The target is an acetyltransferase from Gammaproteobacteria, or possibly one domain of it. Its binding site spans helices, strands and loops, mixing aromatic and aliphatic side chains with polar and charged ones.

Target sequence: MQLSGQRIKLSPFDETDKRLFIEISMCPKMMEHVYEAFTYEDAAAAFAAKSQPWTIESDGWLSLGISETETGEKLGNIGLKIVNHEAKIAVVGYMIKQGAQGKGFASEALNLLKDYALNGLELNKLTATCSVHNMGSFKLLEKLGFVREGRLQQNSLISNKYVDDYIYGLCK

The starting design, an 84-residue minibinder: SRIARALRRLADFLAKLPAPPEELTLDVDDDDETVYVVVAHAAGSKKAKPYSHRSTEERAQRSLTSLENKMMPVDGFVAKVKLE

Folding the sequences together gives this model.
Amino acid sequence: MQLSGQRIKLSPFDETDKRLFIEISMCPKMMEHVYEAFTYEDAAAAFAAKSQPWTIESDGWLSLGISETETGEKLGNIGLKIVNHEAKIAVVGYMIKQGAQGKGFASEALNLLKDYALNGLELNKLTATCSVHNMGSFKLLEKLGFVREGRLQQNSLISNKYVDDYIYGLCK
Amino acid sequence: SRIARALRRLADFLAKLPAPPEELTLDVDDDDETVYVVVAHAAGSKKAKPYSHRSTEERAQRSLTSLENKMMPVDGFVAKVKLE
Repeated sequence: MQLSGQRIKLSPFDETDKRLFIEISMCPKMMEHVYEAFTYEDAAAAFAAKSQPWTIESDGWLSLGISETETGEKLGNIGLKIVNHEAKIAVVGYMIKQGAQGKGFASEALNLLKDYALNGLELNKLTATCSVHNMGSFKLLEKLGFVREGRLQQNSLISNKYVDDYIYGLCK
Repeated sequence: SRIARALRRLADFLAKLPAPPEELTLDVDDDDETVYVVVAHAAGSKKAKPYSHRSTEERAQRSLTSLENKMMPVDGFVAKVKLE
């Protein structure tokens, strides 16, 4: 499957997405609100795990590479994971490389995924969590219609400090 | 601190294993005070380490679930560890 937007395309992870995924996963700045930055070995293993075949019955991530339509340049990745098959609820997440941030690519990518998830896959709800300190992320979610449903106290441990997370939802 | 020592004992034990286990109870007897530790590793990695800790199993399971729902593919389990 492939989702096409005005400036970007979303395509299932393949070998062409590996280099950027590893670069992002090893970058402390990119990972600052997510998880400890990976070593190369761990990032490569994580890429292999995220590249597994996916169906609506899968428990793992549907992982999509984000590329610029005119140049083919890889910009990042976006995906979803079904967390409740009976209720048709999925969590979504994305990462845009530093040189591509602030240009609306994340917004366009999340819009494409949102439409595919709710209308194409017929899911009932999308959810997302992010650090309360990640203003770019939670502002983007709000812009796209996600509603803040709560604050999870001390939900993440990053750089030996507990951080609260916001949890967001978007119903069909 | 007691928690720091428990985390160190757990980390040392995990370092000796050939692969991460699916569950673990480390040095716990019936009357012991315990802590529940979320142990994590990058998906497909053989190296696991403590990620977070909680006073109850339920809170540790919620932390594990939240970790597994992050965009980065991380696997984990909850370990029950003695507080000394």

Every structure and every effect on binding described here comes from computation, with no experiment behind it. Each step makes one swap in the binder and is compared with the best design so far.

Step 1. Does P73S make this a weaker binder?

Result: Not weaker; it is predicted to be far stronger. In a binder loop, Pro73 rests against the target's Phe21, Ala46 and Lys50. Serine keeps Phe21 and trades the other two for Phe38. Elsewhere, the binder's Ser66 gains a hydrogen bond to target Asp165 and its Ser52 reaches target Leu157, although its Met71 loses some packing. Removing proline's rigid ring may let the loop settle differently. P73S is carried forward.

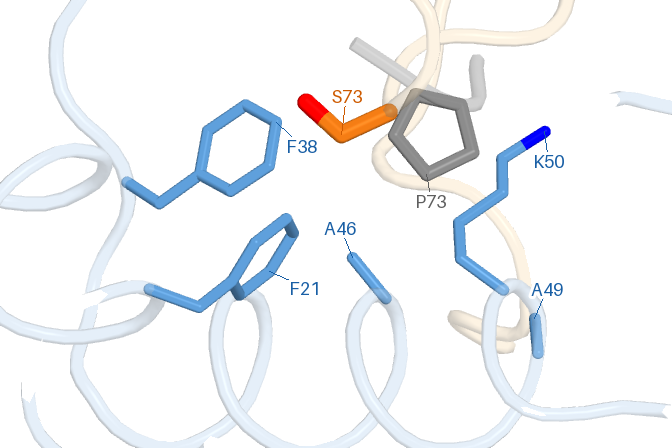
P73S near target Phe21, Phe38, Ala46 and Lys50, with the old side chain in gray, the new one in orange and target residues in blue. These views use one predicted model apiece and draw its polar contacts as dashes; only those that persist from model to model count as bonds in the text.

Step 2. What's the call on S66N: keep, cut or indifferent?

Result: Cut; predicted binding worsens. Ser66, in the binder's second helix, hydrogen-bonds to target Asn155 and Asp165. Asparagine holds on to Asn155 but loses Asp165, and the binder's Ser52, His53 and Ser63 lose contacts nearby. The amide is still polar, but probably too large to sit where the hydroxyl does.

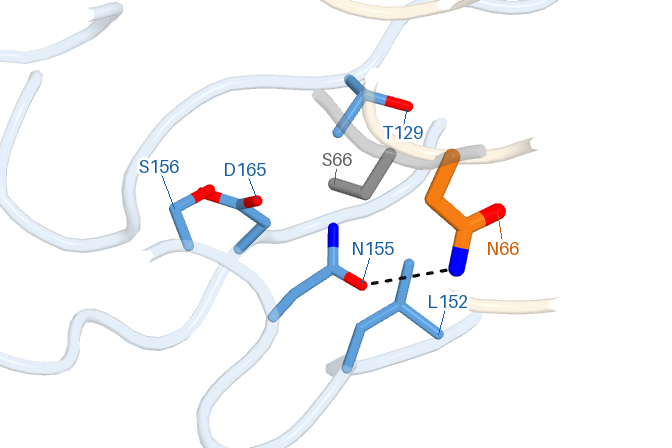
S66N with target Asn155, Ser156 and Asp165.

Step 3. Is K70E a gain-of-affinity swap?

Result: No, it sharply reduces predicted affinity. The binder's loop residue Lys70 forms a salt bridge with target Asp165, hydrogen-bonds to Ser156 and lies against Thr129 and Cys130. Glutamate gives all this up for a contact with target Val34. Reversing the charge near an aspartate likely turns attraction into repulsion.

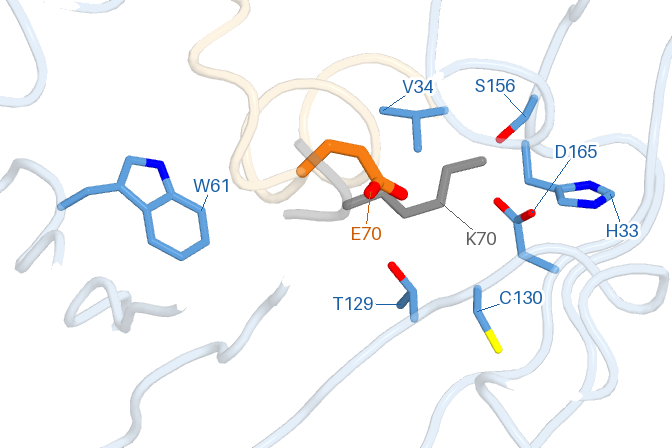
K70E with target Val34, Thr129, Cys130, Ser156 and Asp165.

Step 4. Would S66R weaken the binder?

Result: Yes, the prediction is a much weaker binder. Arginine leans on target Leu152 and Asn155 but makes neither of serine's hydrogen bonds, and the same neighboring contacts disappear as with asparagine. A positive charge might seem a natural partner for target Asp165, yet no salt bridge forms. Both swaps suggest that there is room only for something small.

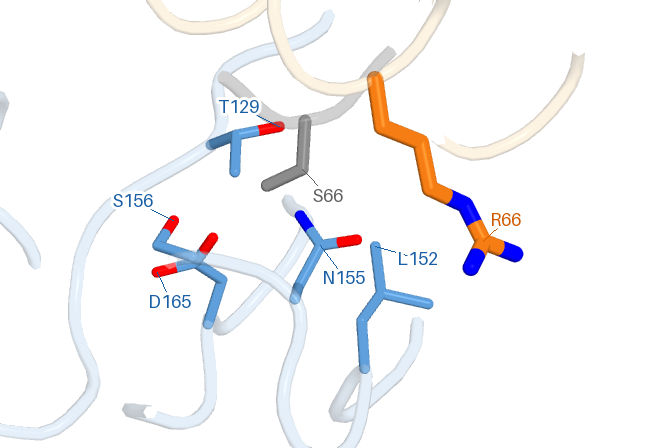
S66R with target Leu152, Asn155 and Asp165.

Step 5. Keep, cut or indifferent on E68D?

Result: Cut; modelled binding falls steeply. Glu68, in the second helix, only grazes target Trp61 and Lys81. Aspartate keeps the charge and makes a backbone hydrogen bond to Lys81, but the binder's third strand loses contacts with target Leu157 and Tyr162. Aspartate is less comfortable in helices than glutamate, so a shift in the binder's shape may be responsible.

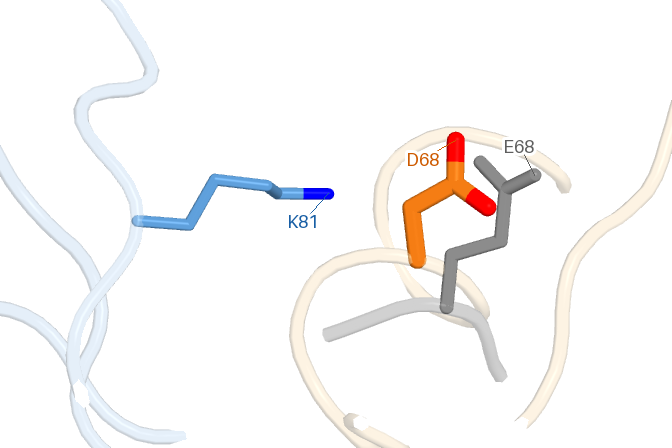
E68D beside target Lys81.

Step 6. Does S73N raise affinity?

Result: No, computed affinity goes down. Asparagine preserves the loop's contacts with target Phe21 and Phe38 and even adds a hydrogen bond to Ser25. The contacts don't explain the loss, but they show that an extra hydrogen bond need not improve a design.

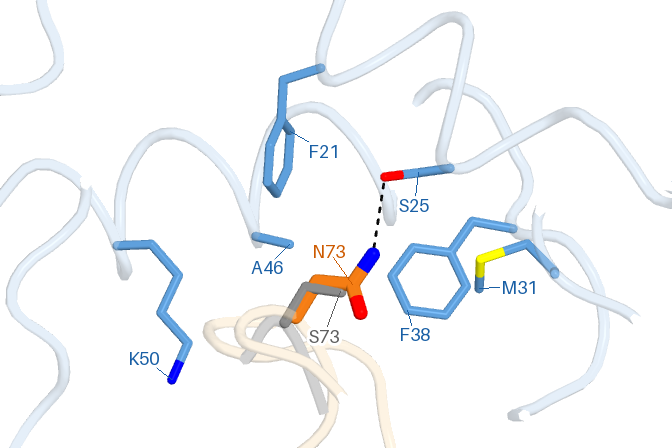
S73N with target Phe21, Ser25 and Phe38.

Step 7. Might R62Q leave us with a weaker binder?

Result: Not weaker, just about equivalent in the prediction. Arg62, in the second helix, brushes target Leu152 and Asn155, and glutamine does the same. The positive charge seems to contribute little here, and the best design so far keeps its arginine.

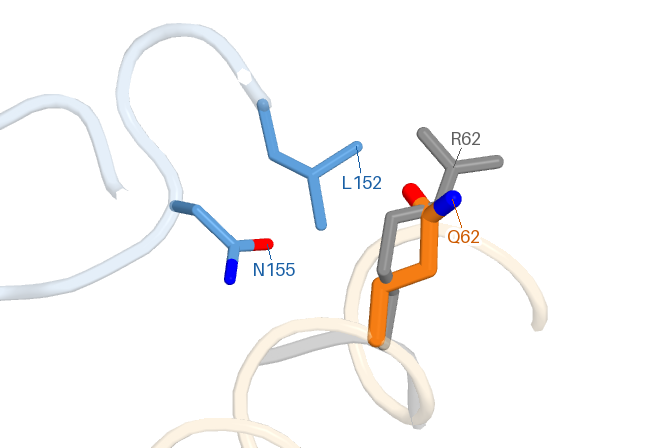
R62Q with target Leu152 and Asn155.

Step 8. What about E68F: keep, cut or indifferent?

Result: Cut; binding is predicted to be far worse. Glutamate's light contact with target Trp61 and Lys81 might suggest space for an aromatic ring, but with phenylalanine the binder can no longer be placed reliably. The ring may crowd the interface, though there are no trustworthy contacts to check that against.

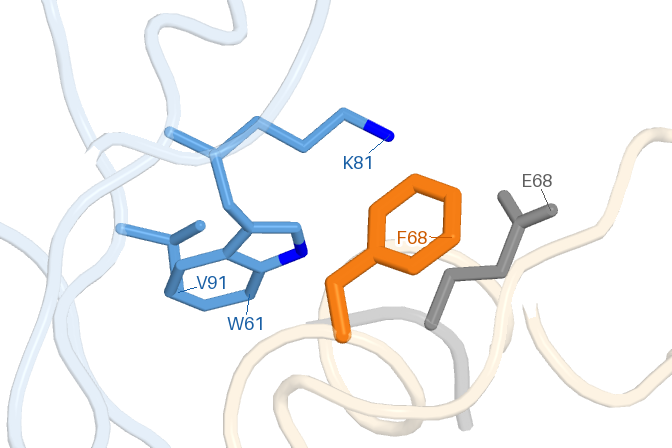
E68F with target Trp61, Lys81 and Val91.

Step 9. Is there affinity to be gained from R62T?

Result: No, predicted affinity is essentially unchanged. Threonine skims target Leu152 and Asn155 as arginine does. The hydrogen bond from binder Ser66 to target Asp165 drops out at no clear cost, so that bond alone probably doesn't explain the losses at position 66. Arg62 stays.

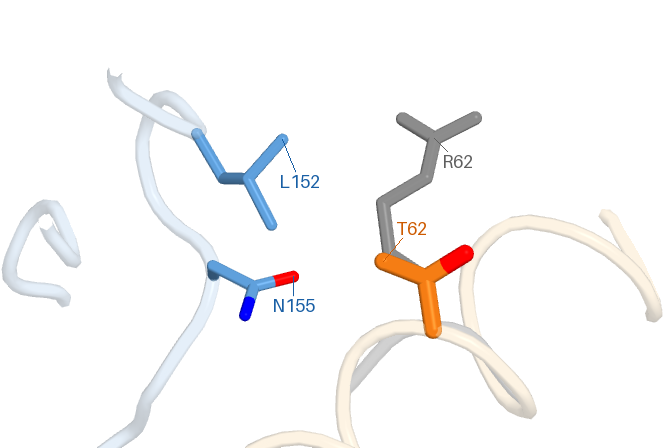
R62T with target Leu152 and Asn155.

Step 10. Does the binder weaken with N69L?

Result: Yes, its predicted binding is far weaker. Asn69, at the end of the second helix, hydrogen-bonds to target Lys81 and touches Val91. Leucine is similar in size but has no polar group, and the modelled complex becomes too uncertain to read. The amide may help set up the turn into the following loop.

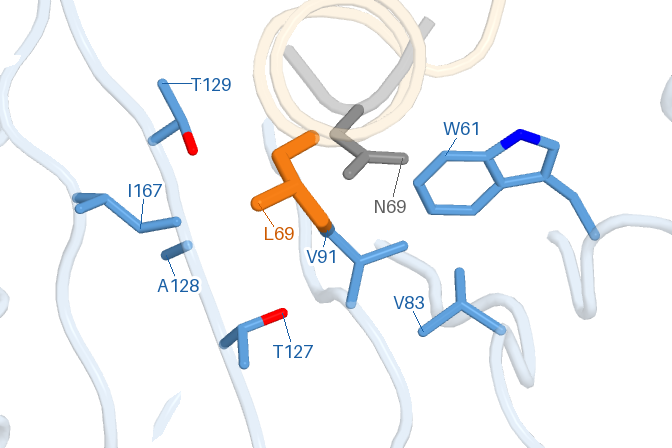
N69L with target Trp61, Val83, Val91 and Thr129.

Step 11. Is E68S one to keep, cut or shrug at?

Result: Cut; computed binding worsens, though less than with aspartate or phenylalanine. Serine stays in marginal contact with target Trp61 and Lys81, while binder His53 loses its backbone hydrogen bond to target Tyr162. Acidic, aromatic and small polar replacements all fall short, perhaps because glutamate supports the helix better. Its direct contacts offer little explanation.

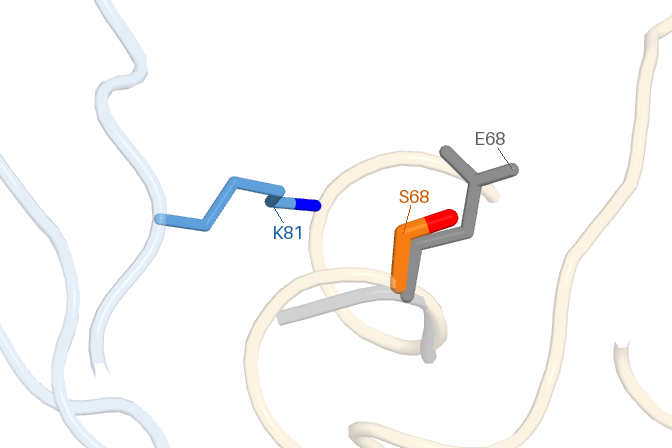
E68S beside target Lys81.

Step 12. Is K70R a gain-of-affinity swap?

Result: Yes, predicted affinity improves. Arginine retains the salt bridge to target Asp165 and the hydrogen bond to Ser156. It leaves Thr129 and Cys130, and instead meets Val34 and hydrogen-bonds to the backbone of His33. Its broad guanidinium group plausibly bridges these partners better than lysine's single amine. Next door, binder Met71 shifts from target Met31 and Val34 toward Trp61 and Ser63. K70R joins P73S in the best design so far.

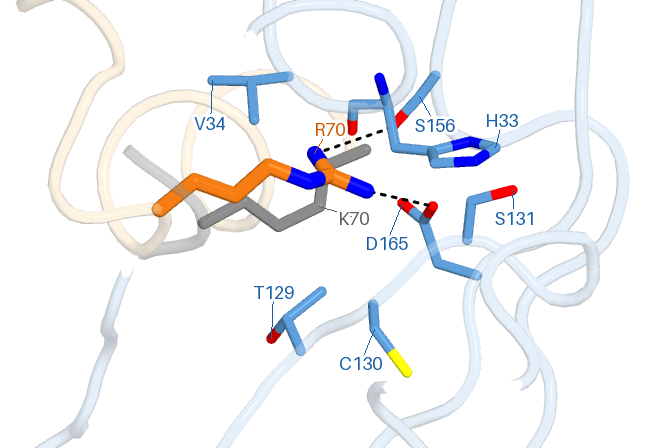
K70R with target His33, Val34, Ser156 and Asp165.

Step 13. Would Y51H make for a weaker binder?

Result: Not weaker; stronger, in fact, according to the prediction. On the binder's third strand, Tyr51 lies against target Tyr35 and Leu157 and hydrogen-bonds to the Leu157 backbone. Histidine does all the same things, so the contacts don't account for the gain, though a smaller ring may fit more easily. Y51H is carried forward too.

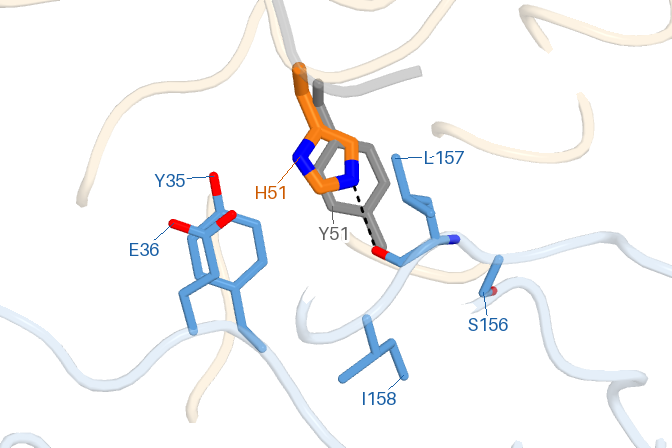
Y51H with target Tyr35 and Leu157.

Step 14. Your call on R70Y: keep, cut or indifferent?

Result: Cut; expected binding drops a long way. Tyrosine still touches target Val34 but loses the salt bridge to Asp165 and the hydrogen bonds to His33 and Ser156. Glutamate ended up much the same way. Together, the variants suggest that this position needs a long, positively charged hydrogen-bond donor.

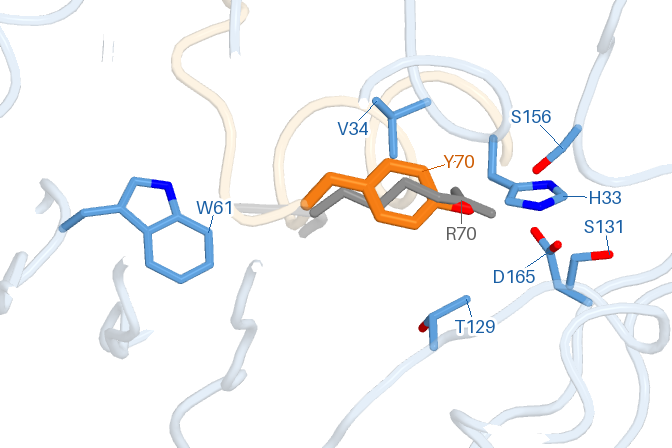
R70Y with target His33, Val34, Ser156 and Asp165.

Step 15. Does M72Q improve affinity?

Result: No, it lowers modelled affinity. The binder's loop residue Met72 nestles among target Phe21, Ile24, Met31 and Met95. Glutamine keeps the methionines and picks up Val34, but loses Phe21 and Ile24. It has a similar reach, but its polar tip is probably a poor match for such greasy surroundings.

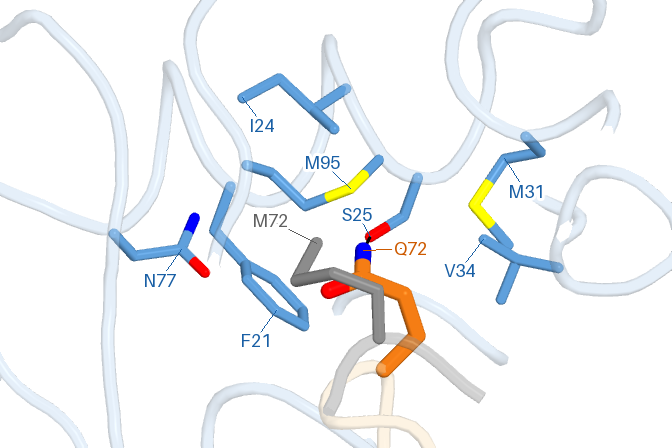
M72Q with target Phe21, Ile24, Met31, Val34 and Met95.

Step 16. Is the binder any weaker with Q61K?

Result: No, the two are predicted to be about equivalent. Position 61 in the binder's second helix makes no consistent contact with the target as either glutamine or lysine, so the added charge has no obvious partner. Gln61 stays.

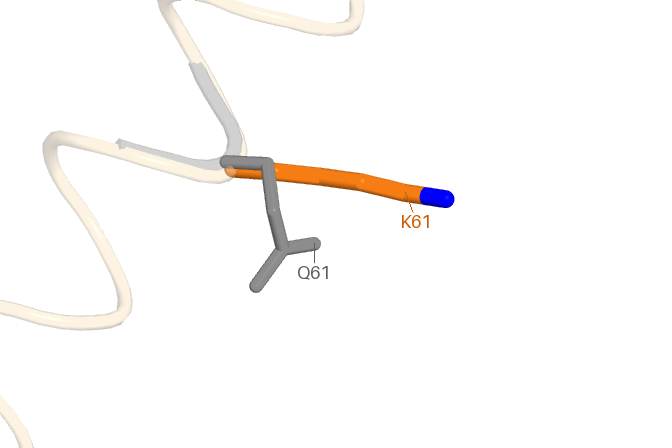
Q61K, with no target residue close enough to be drawn.

Step 17. Keep, cut or indifferent on A42F?

Result: Cut; predicted binding is far poorer. In a binder loop, Ala42 sits against target Phe38 and Asp42. With phenylalanine there, no dependable binding arrangement emerges. A snug spot for a methyl group may simply be too tight for a ring, even with an aromatic neighbor.

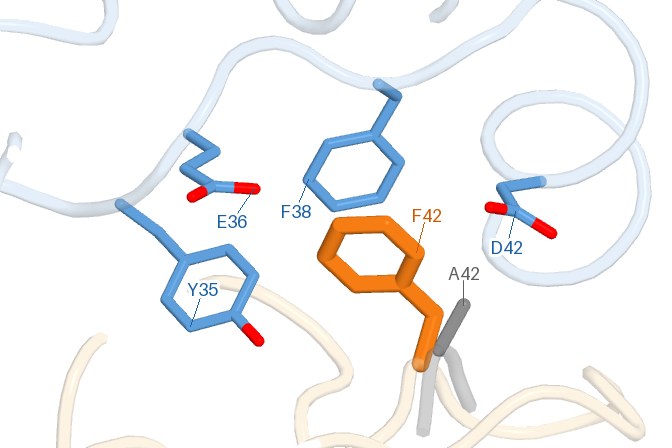
A42F with target Tyr35, Glu36, Phe38 and Asp42.

Step 18. Is M72Y a gain-of-affinity swap?

Result: No, it reduces predicted affinity. Tyrosine keeps all of methionine's target partners, adds Ser25 and hydrogen-bonds to Asn77, so lost contacts are not the explanation. Like glutamine, it brings a polar group into a largely hydrophobic pocket, which may suit flexible, nonpolar methionine better.

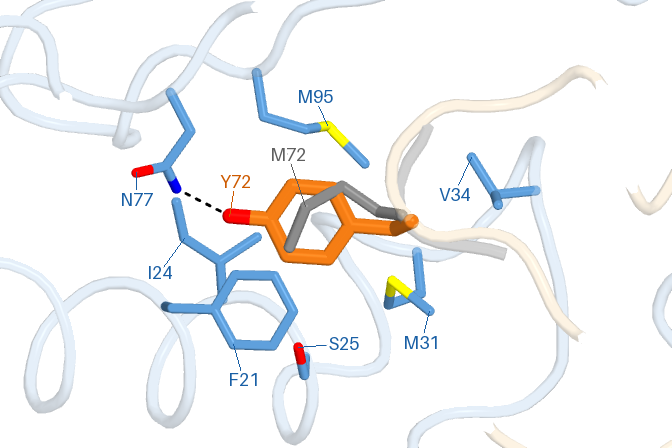
M72Y with target Phe21, Ile24, Ser25, Met31, Asn77 and Met95.

The best design overall carries P73S+K70R+Y51H. It is predicted to bind far better than the starting design, and its interface is modelled with confidence.

Final sequence: SRIARALRRLADFLAKLPAPPEELTLDVDDDDETVYVVVAHAAGSKKAKPHSHRSTEERAQRSLTSLENRMMSVDGFVAKVKLE

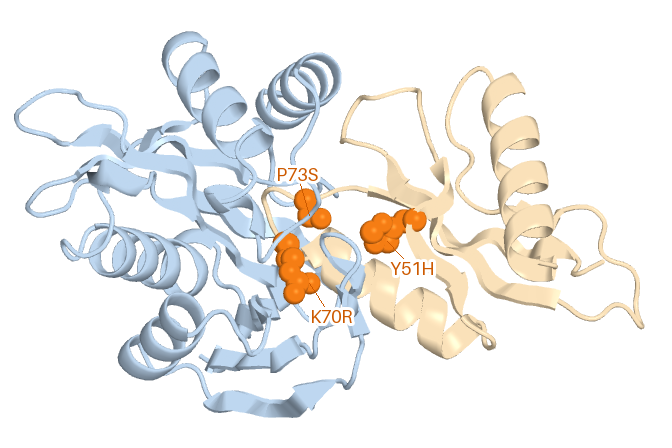
The whole final complex, with the target in pale blue, the binder in pale orange and the side chains that differ from the start as orange spheres.

So what does this target want? The predictions favor an interface built around the end of the binder's second helix and the loop that follows. Position 70 calls for a positive charge, preferably arginine, to reach target Asp165, Ser156 and the His33 backbone. Position 72 does best with methionine in the hydrophobic pocket formed by target Phe21, Ile24, Met31 and Met95. Binder Met71, Leu67 and Val74 add nonpolar contacts, though they were never varied. Serine beats proline and asparagine at 73, perhaps through loop shape, since it has no steady contact in the final model.

Around that core, the predictions favor small side chains at binder positions 42 and 66, histidine at 51 against target Tyr35 and Leu157, and keeping Glu68 and Asn69. Positions 61 and 62 tolerate the polar swaps tried. The changes to avoid, by the same predictions, are added bulk at 42 or 66, hydrophobic replacements at 68 or 69, shortening Glu68, losing the positive charge at 70 and putting polar groups at 72.